Biochemist: What are the two sequences?

Structural biologist: The target is a Holliday junction resolvase, or possibly one domain of it: MSQARKHRGYRSQKVVAEYLAANGFAYAESTGAGRQGTDITGTVGIDWEVKARAGFSPGATLKQLKDRGSKLDLKVAVLRLNGQGEASIGDWVALLSFEQLVALLREAGYGDK

The starting binder is a nanobody of 118 residues: QVQLVESGGGLVQAGGSLRLSCAASRSDVRIDVMGWYRQAPGKQRELVADIEKDGSTNYADSVKGRFTIARDNAKNTAYLQMNSLKPEDTAVYYCNALANTGGLTRLWGQGTQVTVSS

Backbone model:
């Protein structure tokens, strides 16, 4: 169980990096286990945390992201819920602060002046 | 509506200095963080330095000891003093800021070319 959970976590990071690399982040790479900082490198300006287990704390996850790296970075967690496989990565959950989401939506052209 | 106005780039010989400026178009807006990324030809954009409203700074390892970031909160302007410039510092330098205008707003400058000749 512990080894299987570590493997699932490691695979989940790699799957995220591969998805990003195929979708406009050509240099996205998973970091090694036990490394501090972002879980995905090669995505300048974005600090990632990938979680692949049940029972995470959204507040603690966001605080972890906010307390590390550059304050200019966009802070995003990617959550693989129980029962989700690697092929369903498009359905994995993105977690970010509400104000970051609203800012991104406005940059994407949603919203009024 | 807030925009970033950048200035201060140019051509300089190795060992020389340049000072970049990045001014928010409004002084009445809270700017929580200001800083620069840079992008050299054929390379990924990288963080150079950032500065929080309280004066806390952060630097990329490649520029520590040579570059100094500062800000004037009254003018909502950041300055990047670049000393001991090397040819590898050649890049387009992009100002970036996180503003609070009743919500979070990320601002990008248009970029300023810095060229360091050997």

Biochemist: Where is the site?

Structural biologist: It takes in the target's loop from Gly69 to Asp73, Leu74 on a strand, and a helical face bearing Glu99, Gln100, Ala103 and Arg106. Other loops add Tyr27, Gly42, Val44 and Gly45. Numbering is sequential along each chain, with no antibody scheme. Every structure and outcome here is a computed prediction, not a measurement. Each round changes the best design so far, which is called the parent.

Biochemist: What does Leu104→Lys do in the binder's CDR3?

Structural biologist: It ranks worse, so leucine stays. A greasy side chain becomes a charged one, but neither design settles into a reliable pose, so there are no contacts to explain the drop.

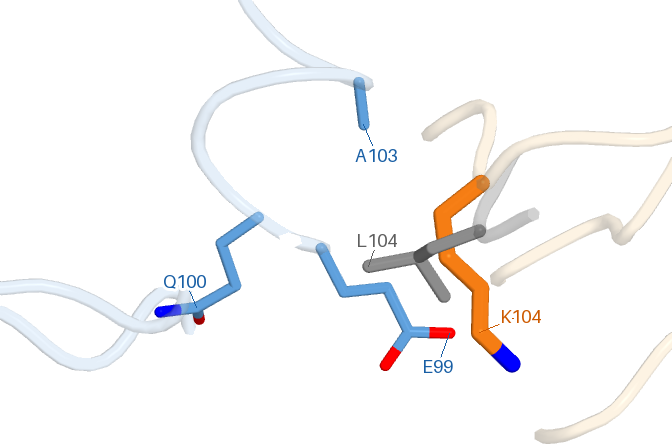
Leu104→Lys near target Glu99, Gln100 and Ala103, with the old side chain gray, the new one orange and the target's residues blue. Throughout, dashed lines are the polar contacts of just the one model drawn; the text counts only contacts that most of the models share.

Biochemist: And Gly35→Met, in CDR1?

Structural biologist: This is also expected to hurt, and glycine is kept. Methionine adds bulk where there was no side chain, but with both placements uncertain, I can't name a cause.

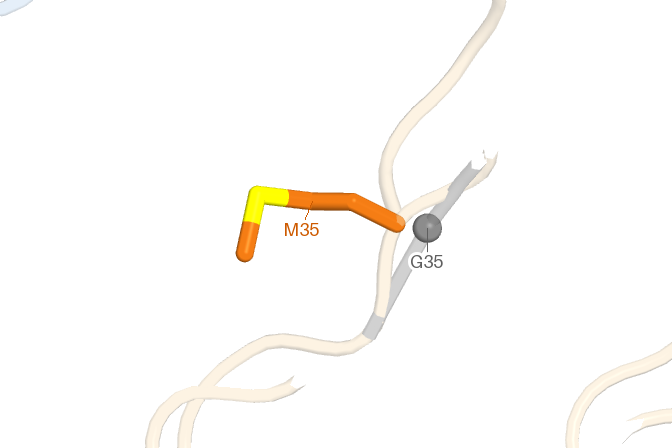
Gly35→Met, with the old binder laid onto the new pose and no target residue close enough to draw.

Biochemist: What about the binder's Arg106→Trp, in CDR3?

Structural biologist: It ranks better and becomes the parent. The nanobody now has a well-defined pose, with Trp106 resting against target Leu74, Gln100 and Ala103 and hydrogen-bonding to the backbone of Leu72. Tryptophan pairs a broad nonpolar ring with a hydrogen-bond donor, which probably suits this partly greasy patch better than a flexible, charged arginine.

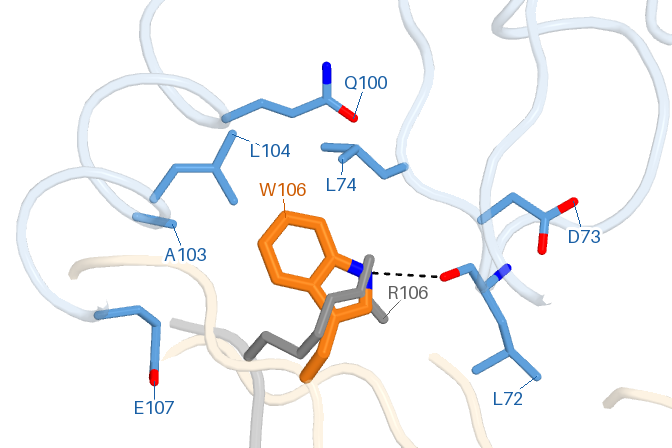
Arg106→Trp among target Leu72, Asp73, Leu74, Gln100, Ala103, Leu104 and Glu107.

Biochemist: How does the binder's Leu104→Asn fare?

Structural biologist: It ranks far worse and is dropped. The parent's leucine lies against target Glu99 and Gln100, whereas asparagine leaves no dependable pose. Even those polar residues have nonpolar stems, which a small amide would probably cover poorly.

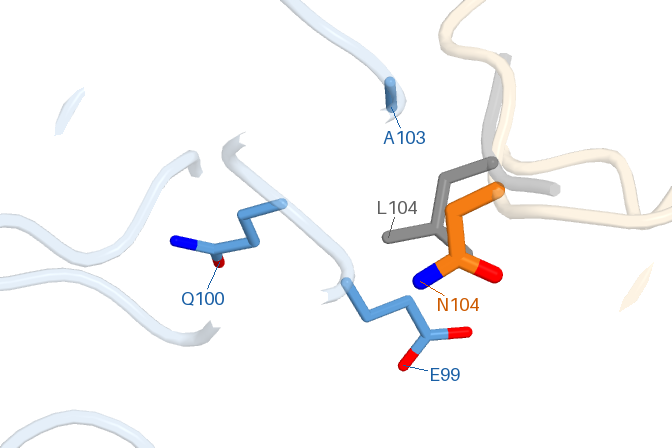
Leu104→Asn beside target Glu99, Gln100 and Ala103.

Biochemist: What happens with Asn100→Arg in CDR3?

Structural biologist: The ranking is about the same, so the parent stands. Asparagine only grazes target Glu99, while arginine forms a salt bridge with it. An exposed ion pair may gain little over leaving both charges in water.

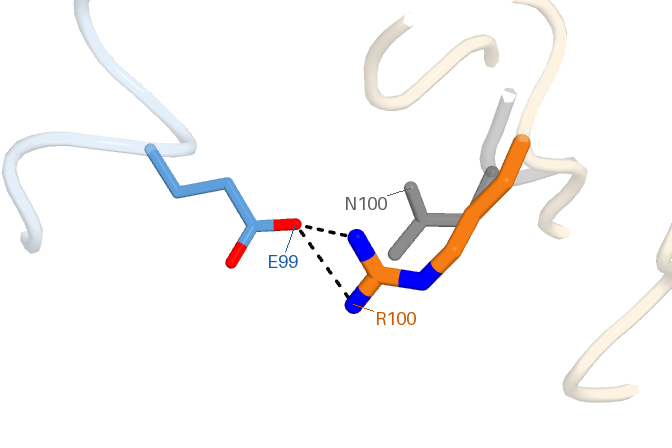
Asn100→Arg with target Glu99.

Biochemist: And Asn58→Arg/Asn96→Ile/Leu104→Ile/Thr105→Ser, all together?

Structural biologist: The set is expected to help, and all four carry forward. In CDR2, Asn58 only brushed target Gly69 and Ser70; arginine lies against both and hydrogen-bonds to the Gly69 backbone. In CDR3, Ile96 keeps asparagine's contact with target Leu72, now pairing two hydrophobic side chains. Ile104 adds target Ala103 to Glu99 and Gln100. Ser105 trades a glancing contact with target Glu107 for one with target Arg106. Meanwhile, binder Val33 loses touch with target Lys71. No single change can be given the credit.

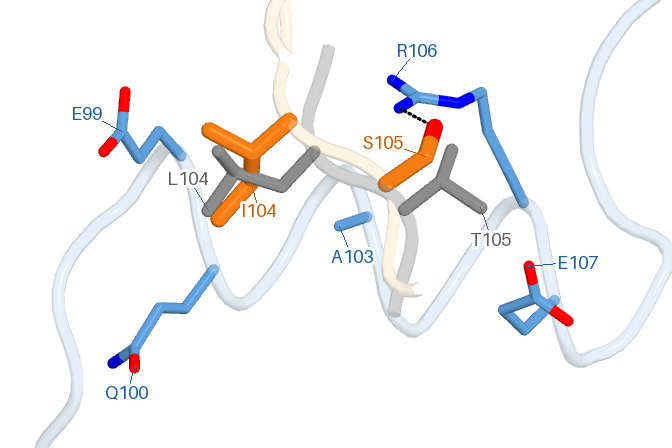
Leu104→Ile/Thr105→Ser beside target Glu99, Gln100, Ala103, Arg106 and Glu107.

Biochemist: What comes of Ala99→Met in CDR3?

Structural biologist: It makes little difference to the ranking and isn't kept. Neither side chain has a lasting contact with the target, so the extra bulk finds no partner. Binder Trp106 loses its packing against target Gln100, at no evident net cost.

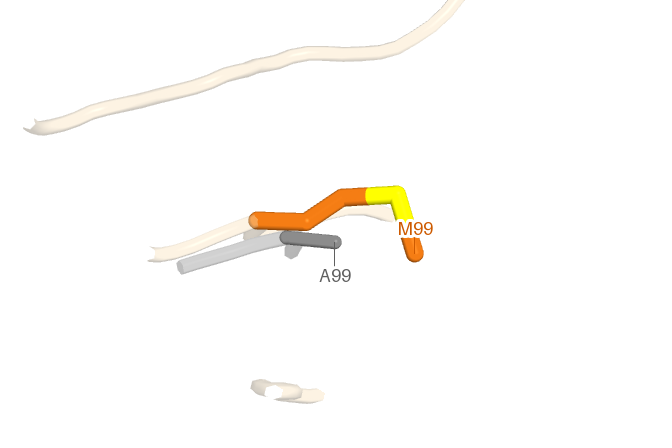
Ala99→Met, with no target residue close enough to draw.

Biochemist: And Ile104→Ser in the binder?

Structural biologist: That is expected to hurt badly, so isoleucine remains. Isoleucine covers target Glu99, Gln100 and Ala103; with serine, the pose becomes uncertain. Lysine, asparagine and serine have each fallen behind their parents here, suggesting that this helical face needs a sizeable, uncharged hydrophobic partner.

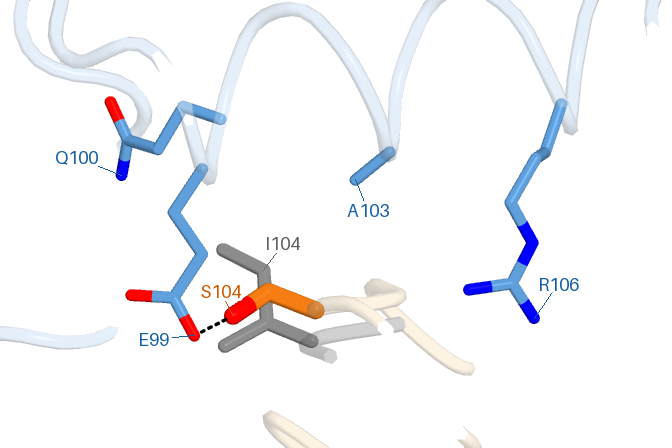
Ile104→Ser beside target Glu99, Gln100, Ala103 and Arg106.

Biochemist: What does Ser56→Lys do in CDR2?

Structural biologist: It ranks about level with the parent, and serine stays. Lysine is longer and positively charged, but neither residue engages the target consistently. Elsewhere, binder Ile104 loses contact with target Ala103.

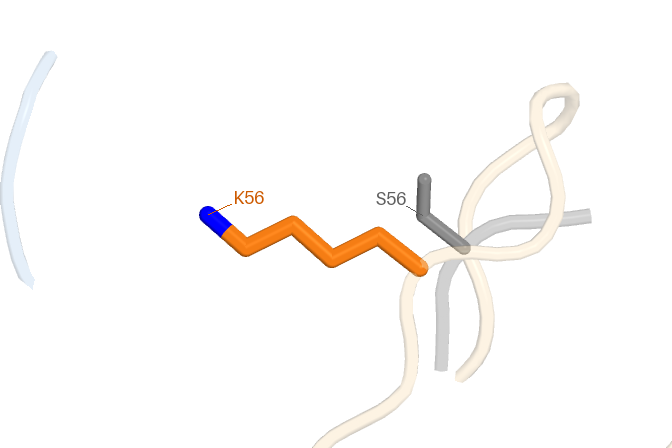
Ser56→Lys, with no target residue near enough to show.

Biochemist: How about Ser105→Arg in CDR3?

Structural biologist: The ranking hardly moves, and the parent is unchanged. Serine just skims target Arg106, whereas arginine makes a salt bridge with target Glu107. As at binder position 100, the cost of pulling charges from water and fixing a flexible chain may cancel the attraction.

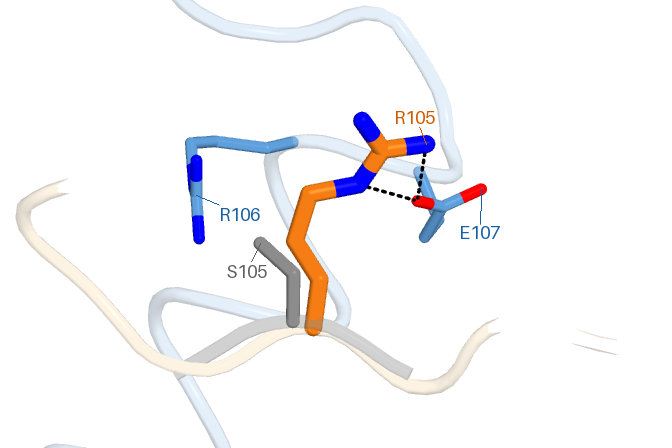
Ser105→Arg with target Arg106 and Glu107.

Biochemist: And Glu52→Tyr, in CDR2?

Structural biologist: It ranks much worse and is rejected. Glutamate lies along target Lys71 and forms a salt bridge with it, while the tyrosine variant has no trustworthy pose. Losing the opposite charge could be responsible, as could fitting a bulky ring beside the loop.

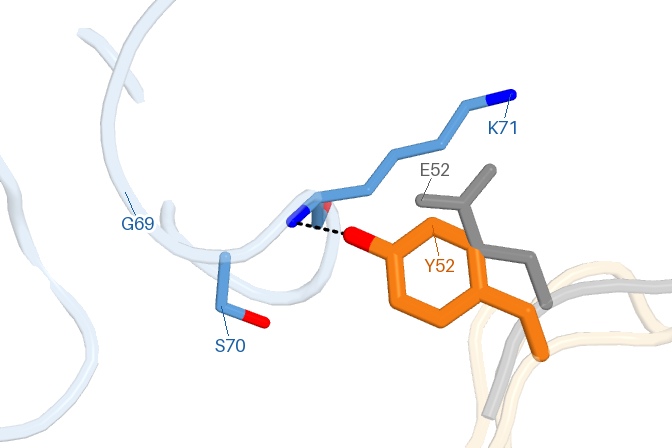
Glu52→Tyr beside target Gly69, Ser70 and Lys71.

Biochemist: What about Asp50→Ile, also in CDR2?

Structural biologist: The variant ranks far below the parent, so aspartate stays. Asp50 hydrogen-bonds to target Ser70 and touches Leu72; with isoleucine, the nanobody can't be placed reliably. A greasy side chain might look suitable next to leucine, but it cannot accept that hydrogen bond, which may be what matters.

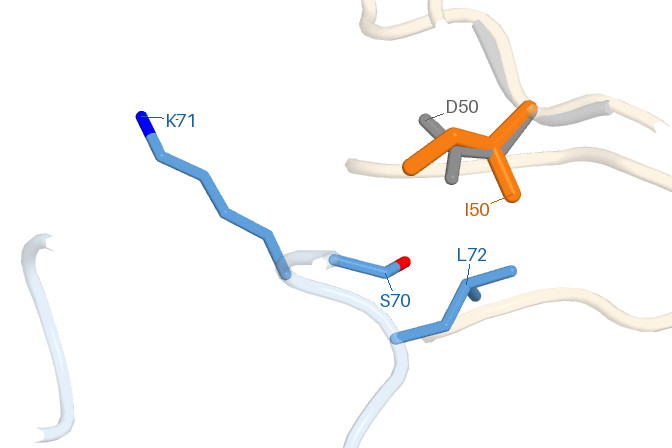
Asp50→Ile near target Ser70, Lys71 and Leu72, with the variant laid onto the earlier design's pose.

Biochemist: How does Val33→Ala fare in CDR1?

Structural biologist: It is expected to help, and it joins the parent. Both residues sit against target Leu72, so the contacts don't explain the gain. Perhaps the smaller side chain gives the target's loop more room.

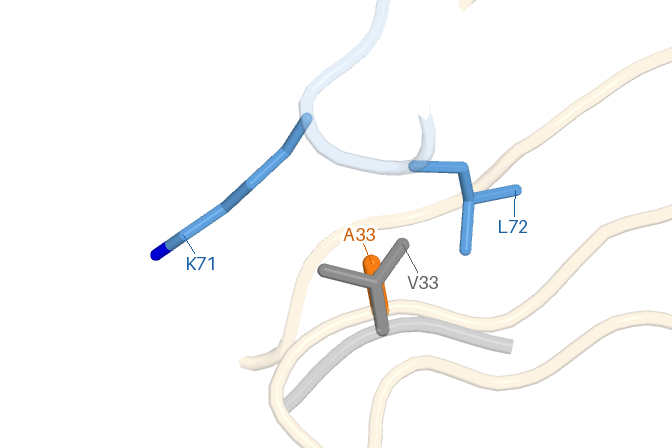
Val33→Ala beside target Lys71 and Leu72.

Biochemist: And Thr101→Asp in CDR3?

Structural biologist: It ranks essentially the same and is set aside. The change adds a negative charge, but neither side chain holds a contact with the target.

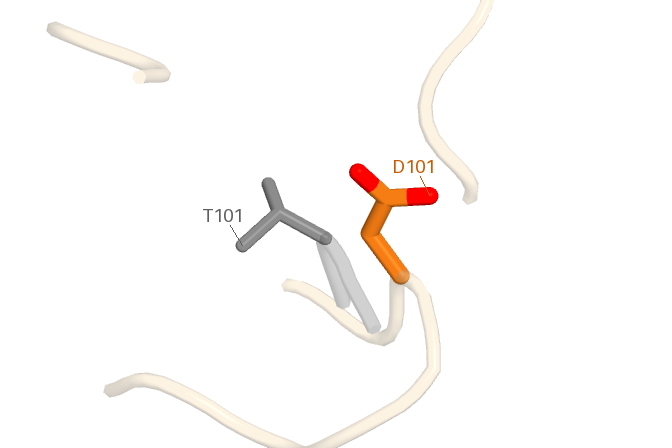
Thr101→Asp, with no target residue close enough to draw.

Biochemist: What happens with the binder's Glu52→Ile?

Structural biologist: It ranks worse, and glutamate is retained. In this parent, Glu52 lies against target Lys71 without the earlier salt bridge, and isoleucine makes the same contact. Packing alone seems insufficient; a negative charge near the lysine may still count.

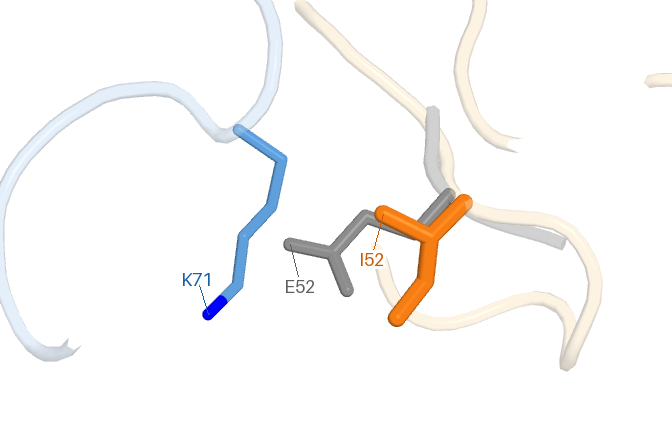
Glu52→Ile with target Lys71.

Biochemist: And Glu52→Gly?

Structural biologist: This too is expected to hurt, so the parent stands. Glycine gives up the charge and nearly all contact with target Lys71. An aromatic, an aliphatic and a minimal residue all trail glutamate, which points to its acidic group as the likely common factor.

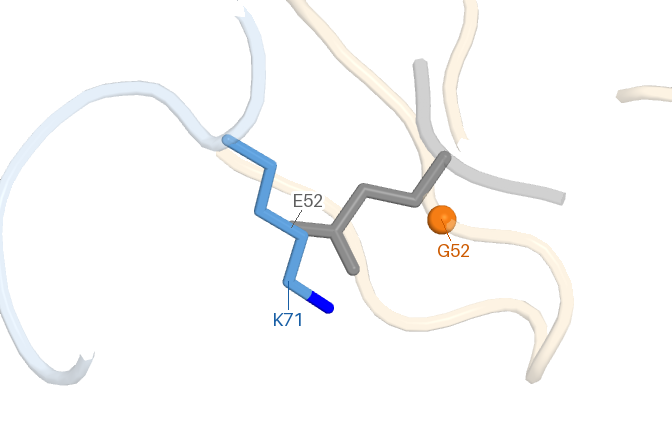
Glu52→Gly with target Lys71.

Biochemist: What does Ser56→Lys do on the current parent?

Structural biologist: Here it ranks better and is carried forward. Serine had no stable partner, but lysine now reaches the backbone of target Gly69 and hydrogen-bonds to it. Other contacts shift too. Binder Ala33 meets target Lys71, and Glu52 hydrogen-bonds to that lysine's backbone. Binder Arg58 gives up packing against target Gly69 and gains a salt bridge with target Asp73, which loses its hydrogen bond to binder Tyr37. The only difference from the earlier attempt is Val33→Ala, so the smaller residue may allow this arrangement.

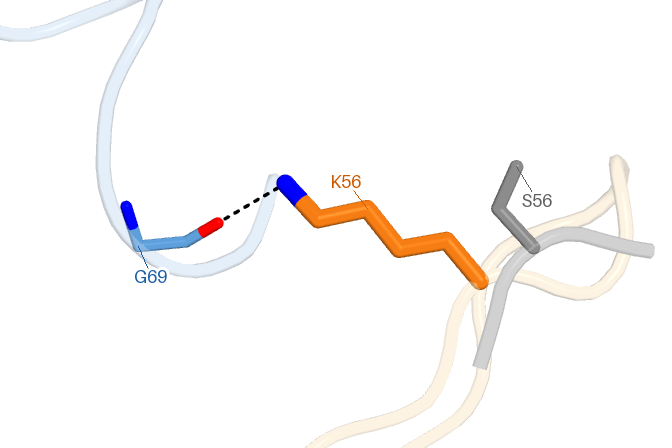
Ser56→Lys with target Gly69.

Biochemist: And Lys53→Arg/Thr101→Asp, in CDR2 and CDR3?

Structural biologist: Together they are expected to help, and both are kept. Neither position has a persistent target contact before or after, so the contacts offer no explanation. Thr101→Asp alone was neutral, but on a different parent, so I can't assign the gain to Arg53.

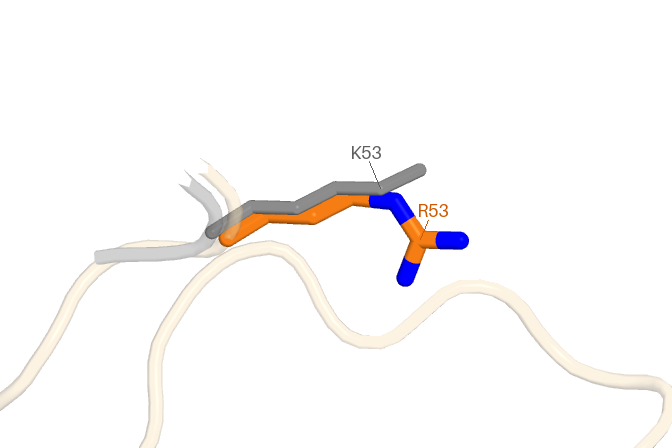
Lys53→Arg, with no target residue near enough to show.

Biochemist: What about the binder's Trp106→Val?

Structural biologist: It ranks far worse, and tryptophan stays. The ring spans target Leu74, Gln100 and Ala103 and hydrogen-bonds to the Leu72 backbone; with valine, no convincing pose remains. Valine is hydrophobic too, but it probably falls short because it has neither the reach nor the side-chain donor.

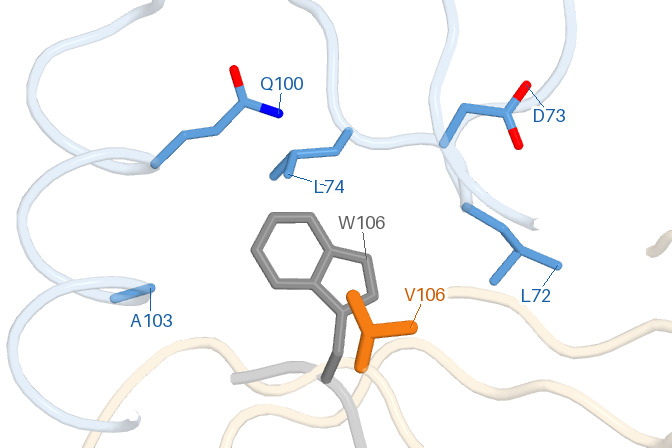
Trp106→Val among target Leu72, Asp73, Leu74, Gln100 and Ala103.

Biochemist: Which design comes out best overall?

Structural biologist: The one from the Lys53→Arg/Thr101→Asp round. It ranks far better than the start and has a confidently predicted interface. It carries Val33→Ala/Lys53→Arg/Ser56→Lys/Asn58→Arg/Asn96→Ile/Thr101→Asp/Leu104→Ile/Thr105→Ser/Arg106→Trp.

Its sequence is: QVQLVESGGGLVQAGGSLRLSCAASRSDVRIDAMGWYRQAPGKQRELVADIERDGKTRYADSVKGRFTIARDNAKNTAYLQMNSLKPEDTAVYYCIALANDGGISWLWGQGTQVTVSS

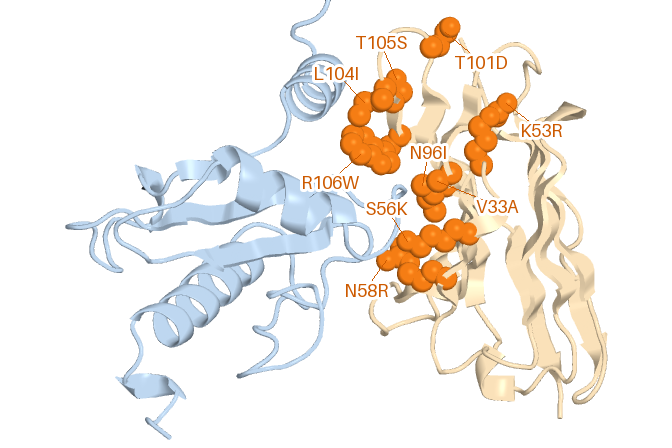
The whole final complex, with the target pale blue, the binder pale orange and the side chains that differ from the start as orange spheres.

Biochemist: So what does this target want from a binder?

Structural biologist: Toward the helix, the predictions favor two hydrophobic anchors in CDR3. Tryptophan at 106 links the target's Leu72 backbone, Leu74 and the helical face. Isoleucine or leucine at 104 covers target Glu99 and Gln100. In the best design, Ile104 also reaches target Ala103, and its backbone and binder Ser105 both hydrogen-bond to target Arg106.

Along the target's loop, they favor polar partners from CDR2: Asp50 for target Ser70, Glu52 for Lys71, Lys56 for the Gly69 backbone and Arg58 for Asp73. Target Leu72 nestles among binder Ala33, Tyr37, Asp50 and Ile96, with the smaller residue preferred at 33. The framework adds untested contacts, with Tyr37 and Arg45 against target Val44, and Gln44 against target Tyr27.

The predictions argue against polar or charged residues at binder position 104, shrinking Trp106, and removing the acid at 50 or 52. Extra salt bridges to target Glu99 or Glu107 bring no clear predicted gain.